The target, UPF0235 protein C8D86_12020 from Aquicella: MLRLAKPEAPWYYWRDSALYLHIYLQPRASKNEITGVHEDCLKVRLTAPPIEGRANLALLKYLAHCFKVAERQVTLVKGEQSRKKWIRIDSPRDLSLINT

The starting design, an 84-residue minibinder: GIEADIDRIAALAEQGDEAGFDKALVDFASKNSPLFFPDDPTEEDKRQRRELIRALRRAYRRVKRHPRLRRRILRVLRQVERLQ

A model of the two together, with the target as the first chain:
Amino acid sequence: MLRLAKPEAPWYYWRDSALYLHIYLQPRASKNEITGVHEDCLKVRLTAPPIEGRANLALLKYLAHCFKVAERQVTLVKGEQSRKKWIRIDSPRDLSLINT
Amino acid sequence: GIEADIDRIAALAEQGDEAGFDKALVDFASKNSPLFFPDDPTEEDKRQRRELIRALRRAYRRVKRHPRLRRRILRVLRQVERLQ
């Protein structure tokens, strides 16, 4: 079966009341921040190093903070070892990043 | 460079300095983050990754008295080897 959903915007879509984000991870040391949208990704900088799963864990925690959800509501769906990742957020509470 | 940085990390592990080891390893990985991702490696990235693998193998053989830190070295080594 073909993939069912196209992104409503290049970097996110909704499926079964969950929000899916296409993330480009930029591991830089200065601070955690969302730097902008480029093509089909939301670019996220993290201070965490890309070893021992730390960058992935930091990404999930950071997005949980940004969307005001518990960490357990944020799941890495695809791209464990890649800079490009798909993240699922269940029942997000703060949608300001999407609505702006 | 990479060899000197890993030698320093290994020395910290040999001393049992877990906090120093962690900070040095984190700083190294952050400074050299391209070596830890498979996406579009340059030829320089590939050369440096091979250098890193050699240095990590030496560090793993060298650090024997601290099994927890030795296992962390091995995990990083295996992570980088998978990108080859």
């Amino acid at each position: 079966m073909l993939r069912l959903a196209k992104p409503e915007a290049p970097w996110y879509y909704w499926r079964d009341s969950a929000l899916y984000l296409h993330i480009y991870l930029q591991p830089r040391a200065s601070k955690n921040e969302i730097t902008g949208v480029h093509e089909d990704c939301l670019k996220v900088r993290l201070t965490a190093p890309p070893i021992e799963g730390r960058a992935n864990l930091a990404l999930l925690k950071y997005l949980a903070h940004c969307f005001k959800v518990a960490e357990r509501q944020v799941t890495l769906v695809k791209g464990e070892q890649s800079r490009k990742k798909w993240i699922r957020i269940d029942s997000p509470r703060d949608l300001s990043l999407i609505n702006t | 460079g990479i060899e000197a940085d890993i030698d320093r990390i290994a020395a910290l592990a040999e001393q049992g300095d877990e906090a120093g080891f962690d900070k040095a390893l984190v700083d190294f990985a952050s400074k050299n983050s391209p070596l830890f991702f498979p996406d579009d490696p340059t030829e320089e990235d590939k050369r440096q990754r091979r250098e890193l693998i050699r240095a990590l193998r030496r560090a793993y053989r060298r650090v024997k008295r601290h099994p927890r830190l030795r296992r962390r070295i091995l995990r990083v080594l295996r992570q980088v080897e998978r990108l080859q």

The site is made mostly of loops. Target Pro49, Pro50 and Ile51 form a nonpolar patch with Pro27, accompanied by the charged Arg28, Glu52 and Arg54 and a polar loop of Gln81, Ser82 and Arg83. The binder meets this surface with helix 2, the loop that follows it, and helix 4. All structures and binding effects described here are computed predictions, not experimental findings.

## D39F

In the D39F mutant, predicted recognition of the target is about equal to that of the starting design. Asp39, in the binder's loop, hydrogen-bonds to target Ser82 and the backbone of Arg83. Phenylalanine cannot make those bonds and instead lies against target Tyr24, Arg83 and Lys84. The new packing may offset the lost polar contacts, and the starting design stays.

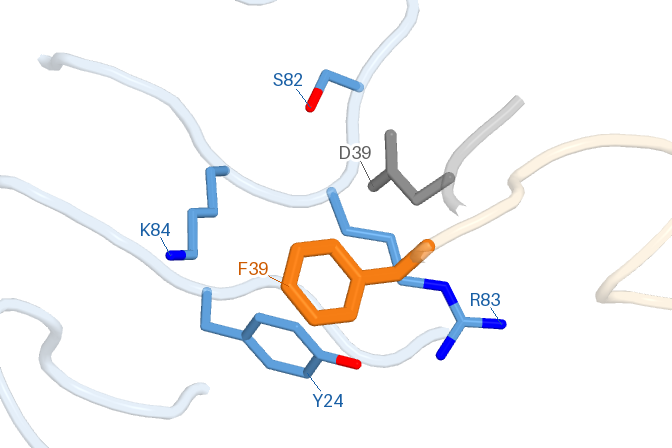
D39F, with the old side chain in gray, the new one in orange, and target Tyr24, Ser82, Arg83 and Lys84 in blue. Only one of the repeated predictions is pictured each time, with dashes for its possible hydrogen bonds; the text goes by what most predictions agree on, which may be fewer bonds.

## L25R and D39W

The predicted effect of L25R with D39W is that binding gets much weaker. Binder Leu25, on helix 2, normally rests against target Ile51. A charge beside that nonpolar residue could be costly, as could a bulky tryptophan in the loop. The mutant cannot be placed reliably on the target, and neither substitution can be singled out.

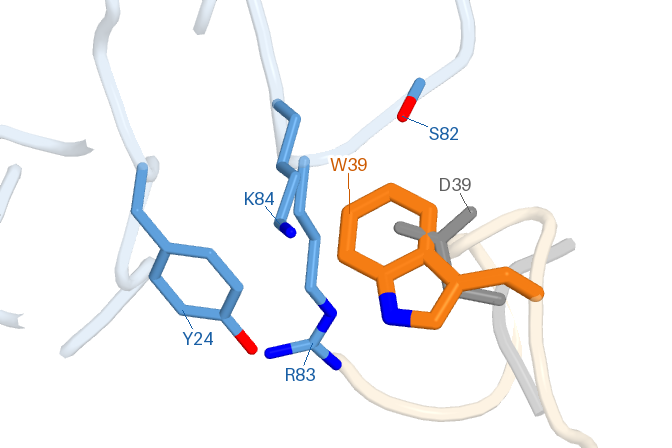
D39W near target Tyr24, Ser82, Arg83 and Lys84, with the mutant overlaid on the earlier design's pose.

## S33P

The S33P mutant is predicted to lose a great deal of affinity. Binder Ser33 sits in helix 2 against target Pro27 and Pro50. There is no trustworthy model of the new complex, but proline lacks the backbone NH that a helix needs, so it may distort this part of the binding surface.

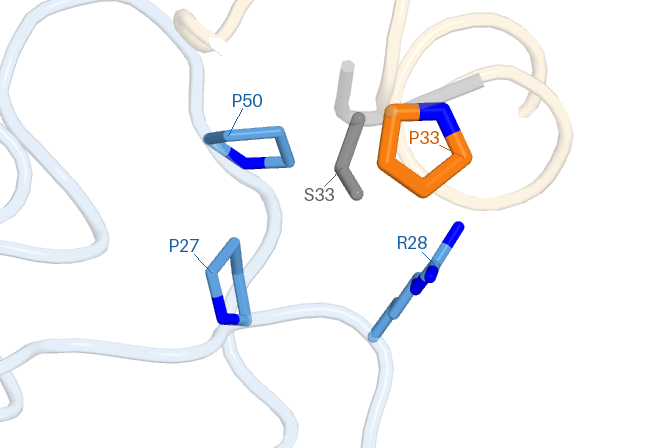
S33P beside target Pro27, Arg28 and Pro50.

## S33R

Once S33R is made, the modelled interaction with the target is weakened. The arginine touches target Pro27 and hydrogen-bonds to its backbone, but gives up serine's contact with Pro50. Together with the proline result, this suggests that the position suits a small residue that a helix can accommodate.

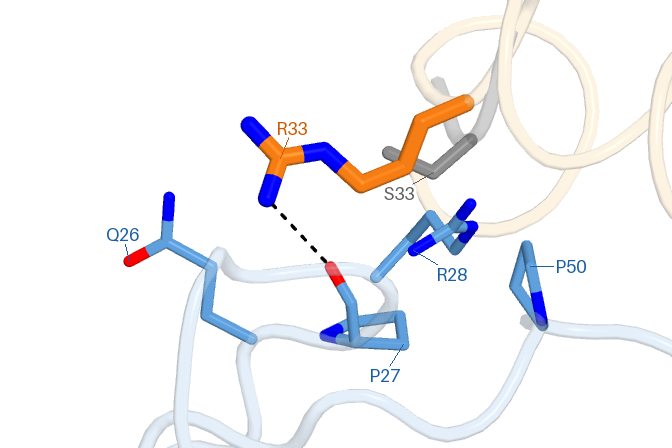
S33R with target Gln26, Pro27, Arg28 and Pro50.

## F37A

In the F37A mutant, computed recognition of the target is about the same as in the starting design. The ring of Phe37, in the binder's loop, contacts target Pro27, Pro50 and Arg83, whereas alanine only grazes Arg83. Other contacts may compensate: binder Pro38 now meets target Arg83, and binder Arg75 and Val76 meet target Glu52. The substitution is not kept.

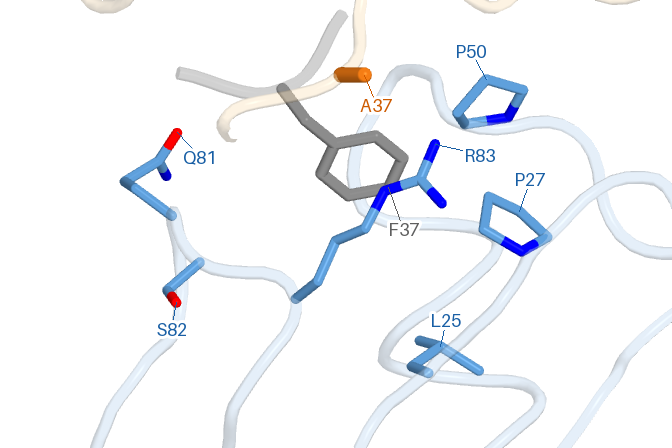
F37A among target Pro27, Pro50, Ser82 and Arg83.

## L25A

The expected effect of L25A is that binding gets neither stronger nor weaker. Shortening binder Leu25 removes most of its contact with target Ile51, while binder Ala29 gains contact with target Pro50. Leucine's bulk therefore seems dispensable here. The starting design remains the best design so far.

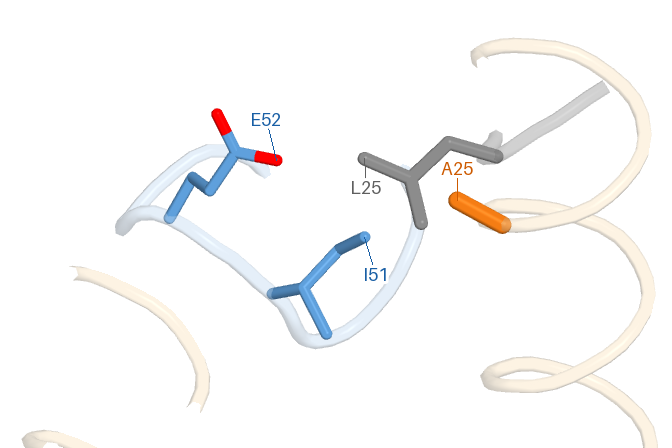
L25A next to target Ile51 and Glu52.

## S30H and F37Y

The mutant carrying S30H and F37Y gains predicted affinity. On helix 2, binder Ser30 hardly reaches target Thr47 and Pro49. Histidine rests on Pro49, hydrogen-bonds to the Thr47 backbone, and uses its own backbone to bond with target Arg28. Binder Tyr37 keeps phenylalanine's contacts and adds target Ser82.

Both new side chains pair a ring with a polar group, which plausibly suits a surface of prolines and exposed backbone. Their contributions cannot be separated, and both are carried forward.

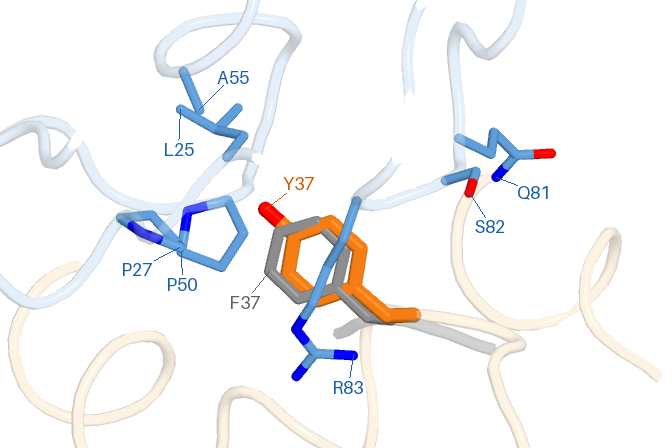
F37Y with target Pro27, Pro50, Ser82 and Arg83.

## H30D

With H30D, the predicted interaction is weaker than in the best design so far. Aspartate forms a salt bridge with target Arg28 but loses histidine's contacts with Pro49 and the Thr47 backbone. Binder Ala29 also leaves target Ile51, and binder Phe36 leaves target Pro50. Although binder Tyr37 gains hydrogen bonds, the new polar contacts apparently do not replace the fit along the nonpolar patch.

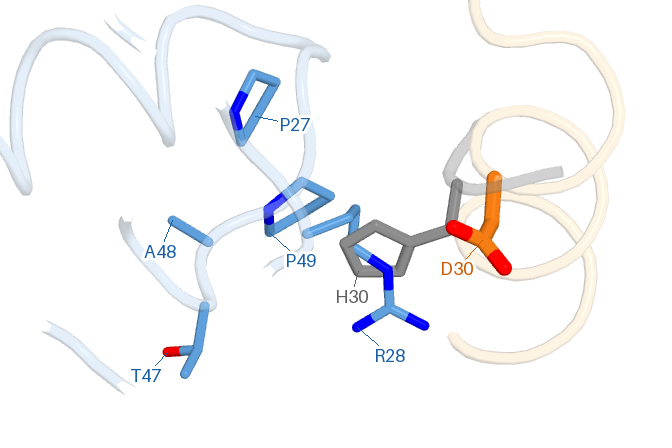
H30D beside target Arg28, Thr47 and Pro49.

## V26Q and Q79Y

In the mutant with V26Q and Q79Y, predicted recognition is far poorer than in the best design so far. Binder Val26 had covered target Pro49, while Gln79, on helix 4, had hydrogen-bonded to the backbone of target Pro50 and Glu52. One substitution makes a nonpolar contact polar, and the other replaces an amide with a large ring. Either could be responsible, and the bound arrangement is too uncertain to tell.

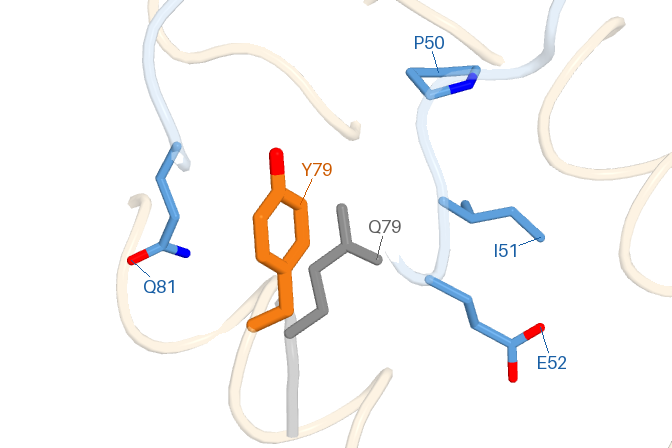
Q79Y near target Pro50, Ile51, Glu52 and Gln81.

## D22E

The predicted effect of D22E is that binding gets stronger. Both aspartate and glutamate at this helix 2 position form a salt bridge with target Arg54. Glutamate's extra methylene may let the charges meet more comfortably, though the contacts do not settle this, and the binder's loop shows both gains and losses. Glu22 joins His30 and Tyr37 in the best design so far.

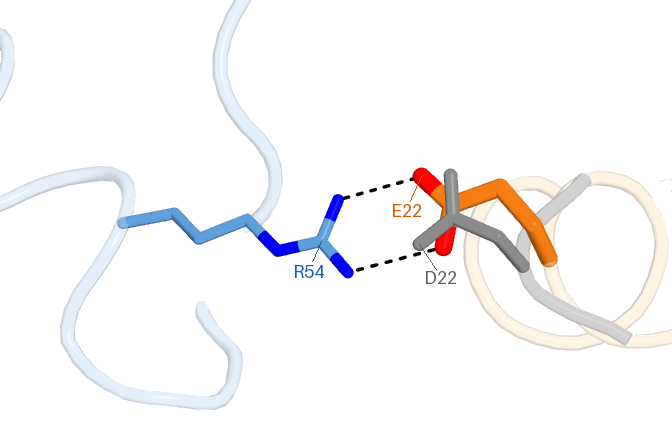
D22E and target Arg54.

## Q79N and L83M

The mutant combining Q79N and L83M loses much of its predicted affinity. On binder helix 4, Met83 touches target Gln81 just as leucine does. Asn79, however, loses glutamine's hydrogen bonds to the backbone of target Pro50 and Glu52. The shorter amide probably cannot reach, although the methionine may also contribute.

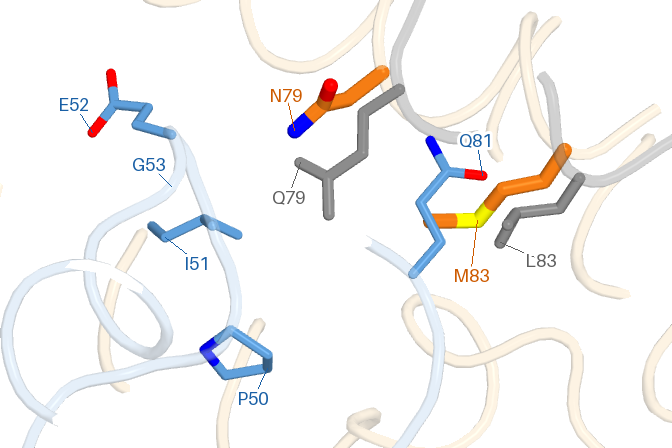
Q79N and L83M with target Pro50, Glu52 and Gln81.

## F36K

Once F36K is made, the modelled interaction is severely undermined. Binder Phe36, at the end of helix 2, lies against target Pro50 and Ile51. The mutant yields no dependable bound structure, but a flexible, charged lysine is probably a poor replacement for an aromatic ring on such a nonpolar surface.

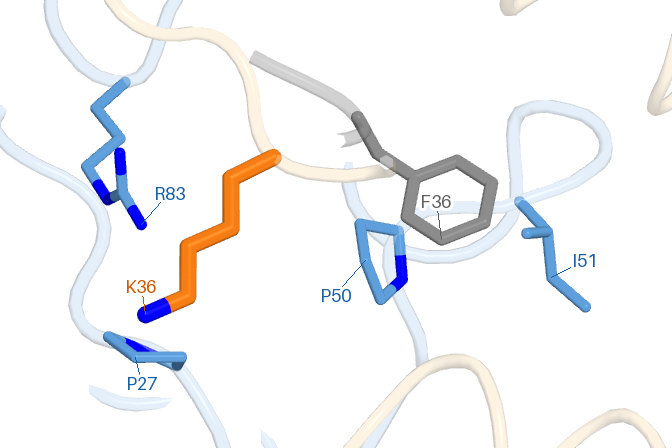
F36K near target Pro27, Pro50, Ile51 and Arg83, with the mutant overlaid on the earlier design's pose.

## V26L and Q79I

With V26L and Q79I, computed recognition is much poorer than in the best design so far. Leucine keeps binder position 26 nonpolar but may crowd target Pro49, and isoleucine has no side-chain group to bond with the target backbone. How this mutant would sit is unclear. Every replacement of binder Gln79 has accompanied a large predicted loss, though always with a second substitution.

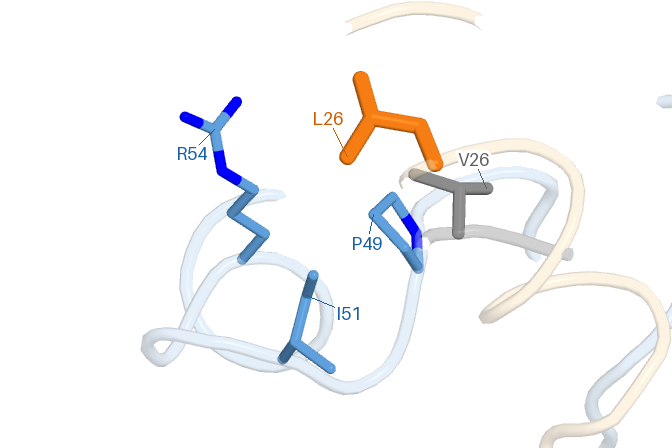
V26L beside target Pro49, Ile51 and Arg54.

## A29S and R72M

The expected effect of A29S with R72M is much weaker binding. Binder Ala29 touches target Pro50 and Ile51, while the more polar serine keeps only Pro50. On helix 4, replacing Arg72 with neutral methionine removes a salt bridge to target Glu52. It also removes a positive charge near target Arg54, but any relief seems too small to offset the losses from the pair.

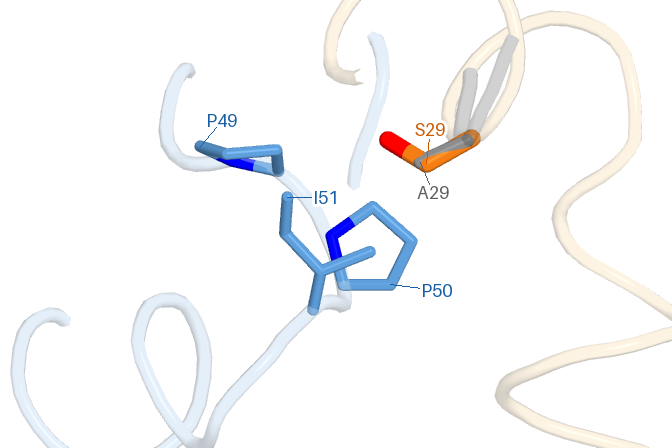
A29S with target Pro49, Pro50 and Ile51.

## P38E

The P38E mutant is predicted to gain affinity. Pro38, in the binder's loop, touches target Gln81. Glutamate keeps that contact, reaches target Ser82 and forms a backbone-to-backbone hydrogen bond with Gln81, while binder Asp39 regains a salt bridge with target Arg83. Replacing proline frees a backbone NH and loosens the loop, which may matter more than the added charge. Glu38 is carried forward.

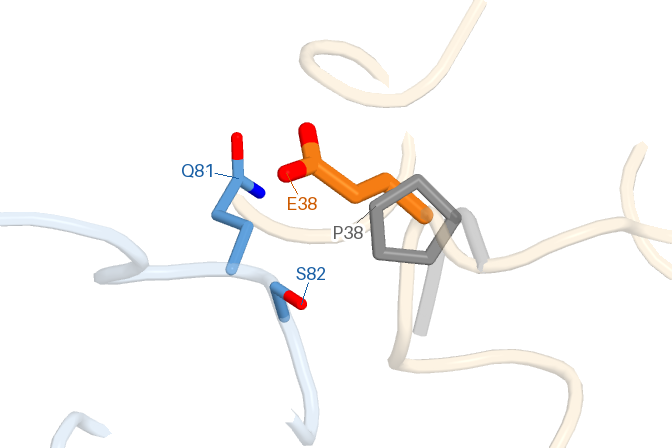
P38E beside target Gln81 and Ser82.

## R72Y and R82Q

Once R72Y and R82Q are made, the predicted interaction is weakened. Binder Tyr72 leans on target Glu52 and hydrogen-bonds to Arg54, and binder Gln82 bonds to target Gln81, which arginine had only brushed. However, the salt bridge to Glu52 is gone, as is the bond from the backbone of binder Gln79 to target Gln81. This again hints that Arg72's charge matters, though neither mutant isolates it.

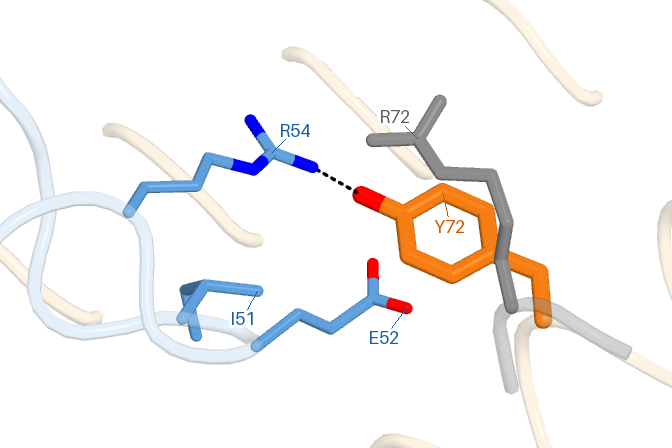
R72Y with target Ile51, Glu52 and Arg54.

## D39S

In the D39S mutant, predicted recognition is poorer than in the best design so far. Binder Asp39 hydrogen-bonds to target Ser82 and the Arg83 backbone and pairs with Arg83's charge, whereas serine makes no lasting contact. Phenylalanine was tolerated here in the starting design, perhaps because it offered packing in exchange, which serine does not.

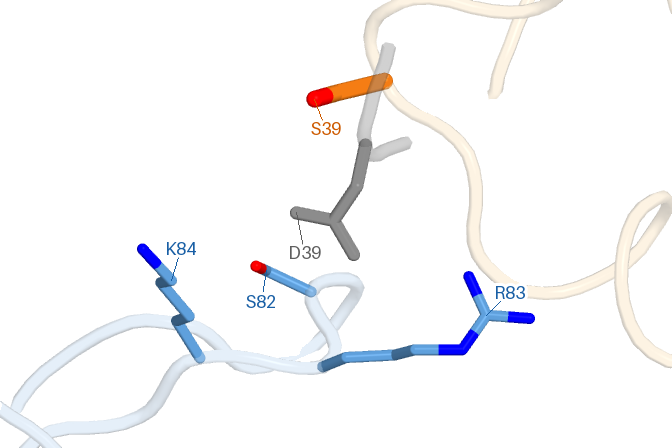
D39S near target Ser82, Arg83 and Lys84.

## What this target wants

The best design overall carries D22E, S30H, F37Y and P38E. It is predicted to bind far better than the starting design, and its interface is modelled with confidence.

Its sequence: GIEADIDRIAALAEQGDEAGFEKALVDFAHKNSPLFYEDDPTEEDKRQRRELIRALRRAYRRVKRHPRLRRRILRVLRQVERLQ

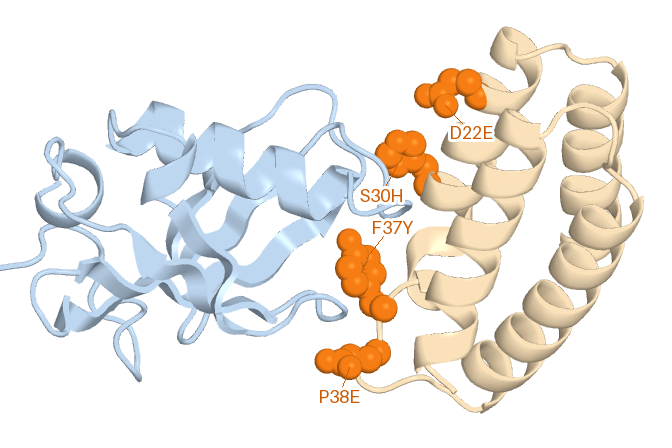
The final complex, with the target in pale blue, the binder in pale orange, and the side chains changed by D22E, S30H, F37Y and P38E as orange spheres.

The predictions favor nonpolar cover for target Pro49, Pro50 and Ile51, supplied by binder Val26, Ala29 and the ring of Phe36. Binder His30 and Tyr37 are favored as a pair, although positions 25 and 37 each tolerate alanine in the starting design.

Around that patch, they favor polar groups with enough reach: binder Glu22 for target Arg54 and, judging from double mutants, binder Arg72 for target Glu52 and binder Gln79 for the backbone of target Pro50 and Glu52. The target loop from Gln81 to Arg83 is well served by the backbone of binder Glu38 and the carboxylate of Asp39.

In the binder, the predictions argue against proline or arginine at position 33, lysine at 36, aspartate at 30 and serine at 39. They also advise caution about giving up existing packing for a new hydrogen bond or salt bridge.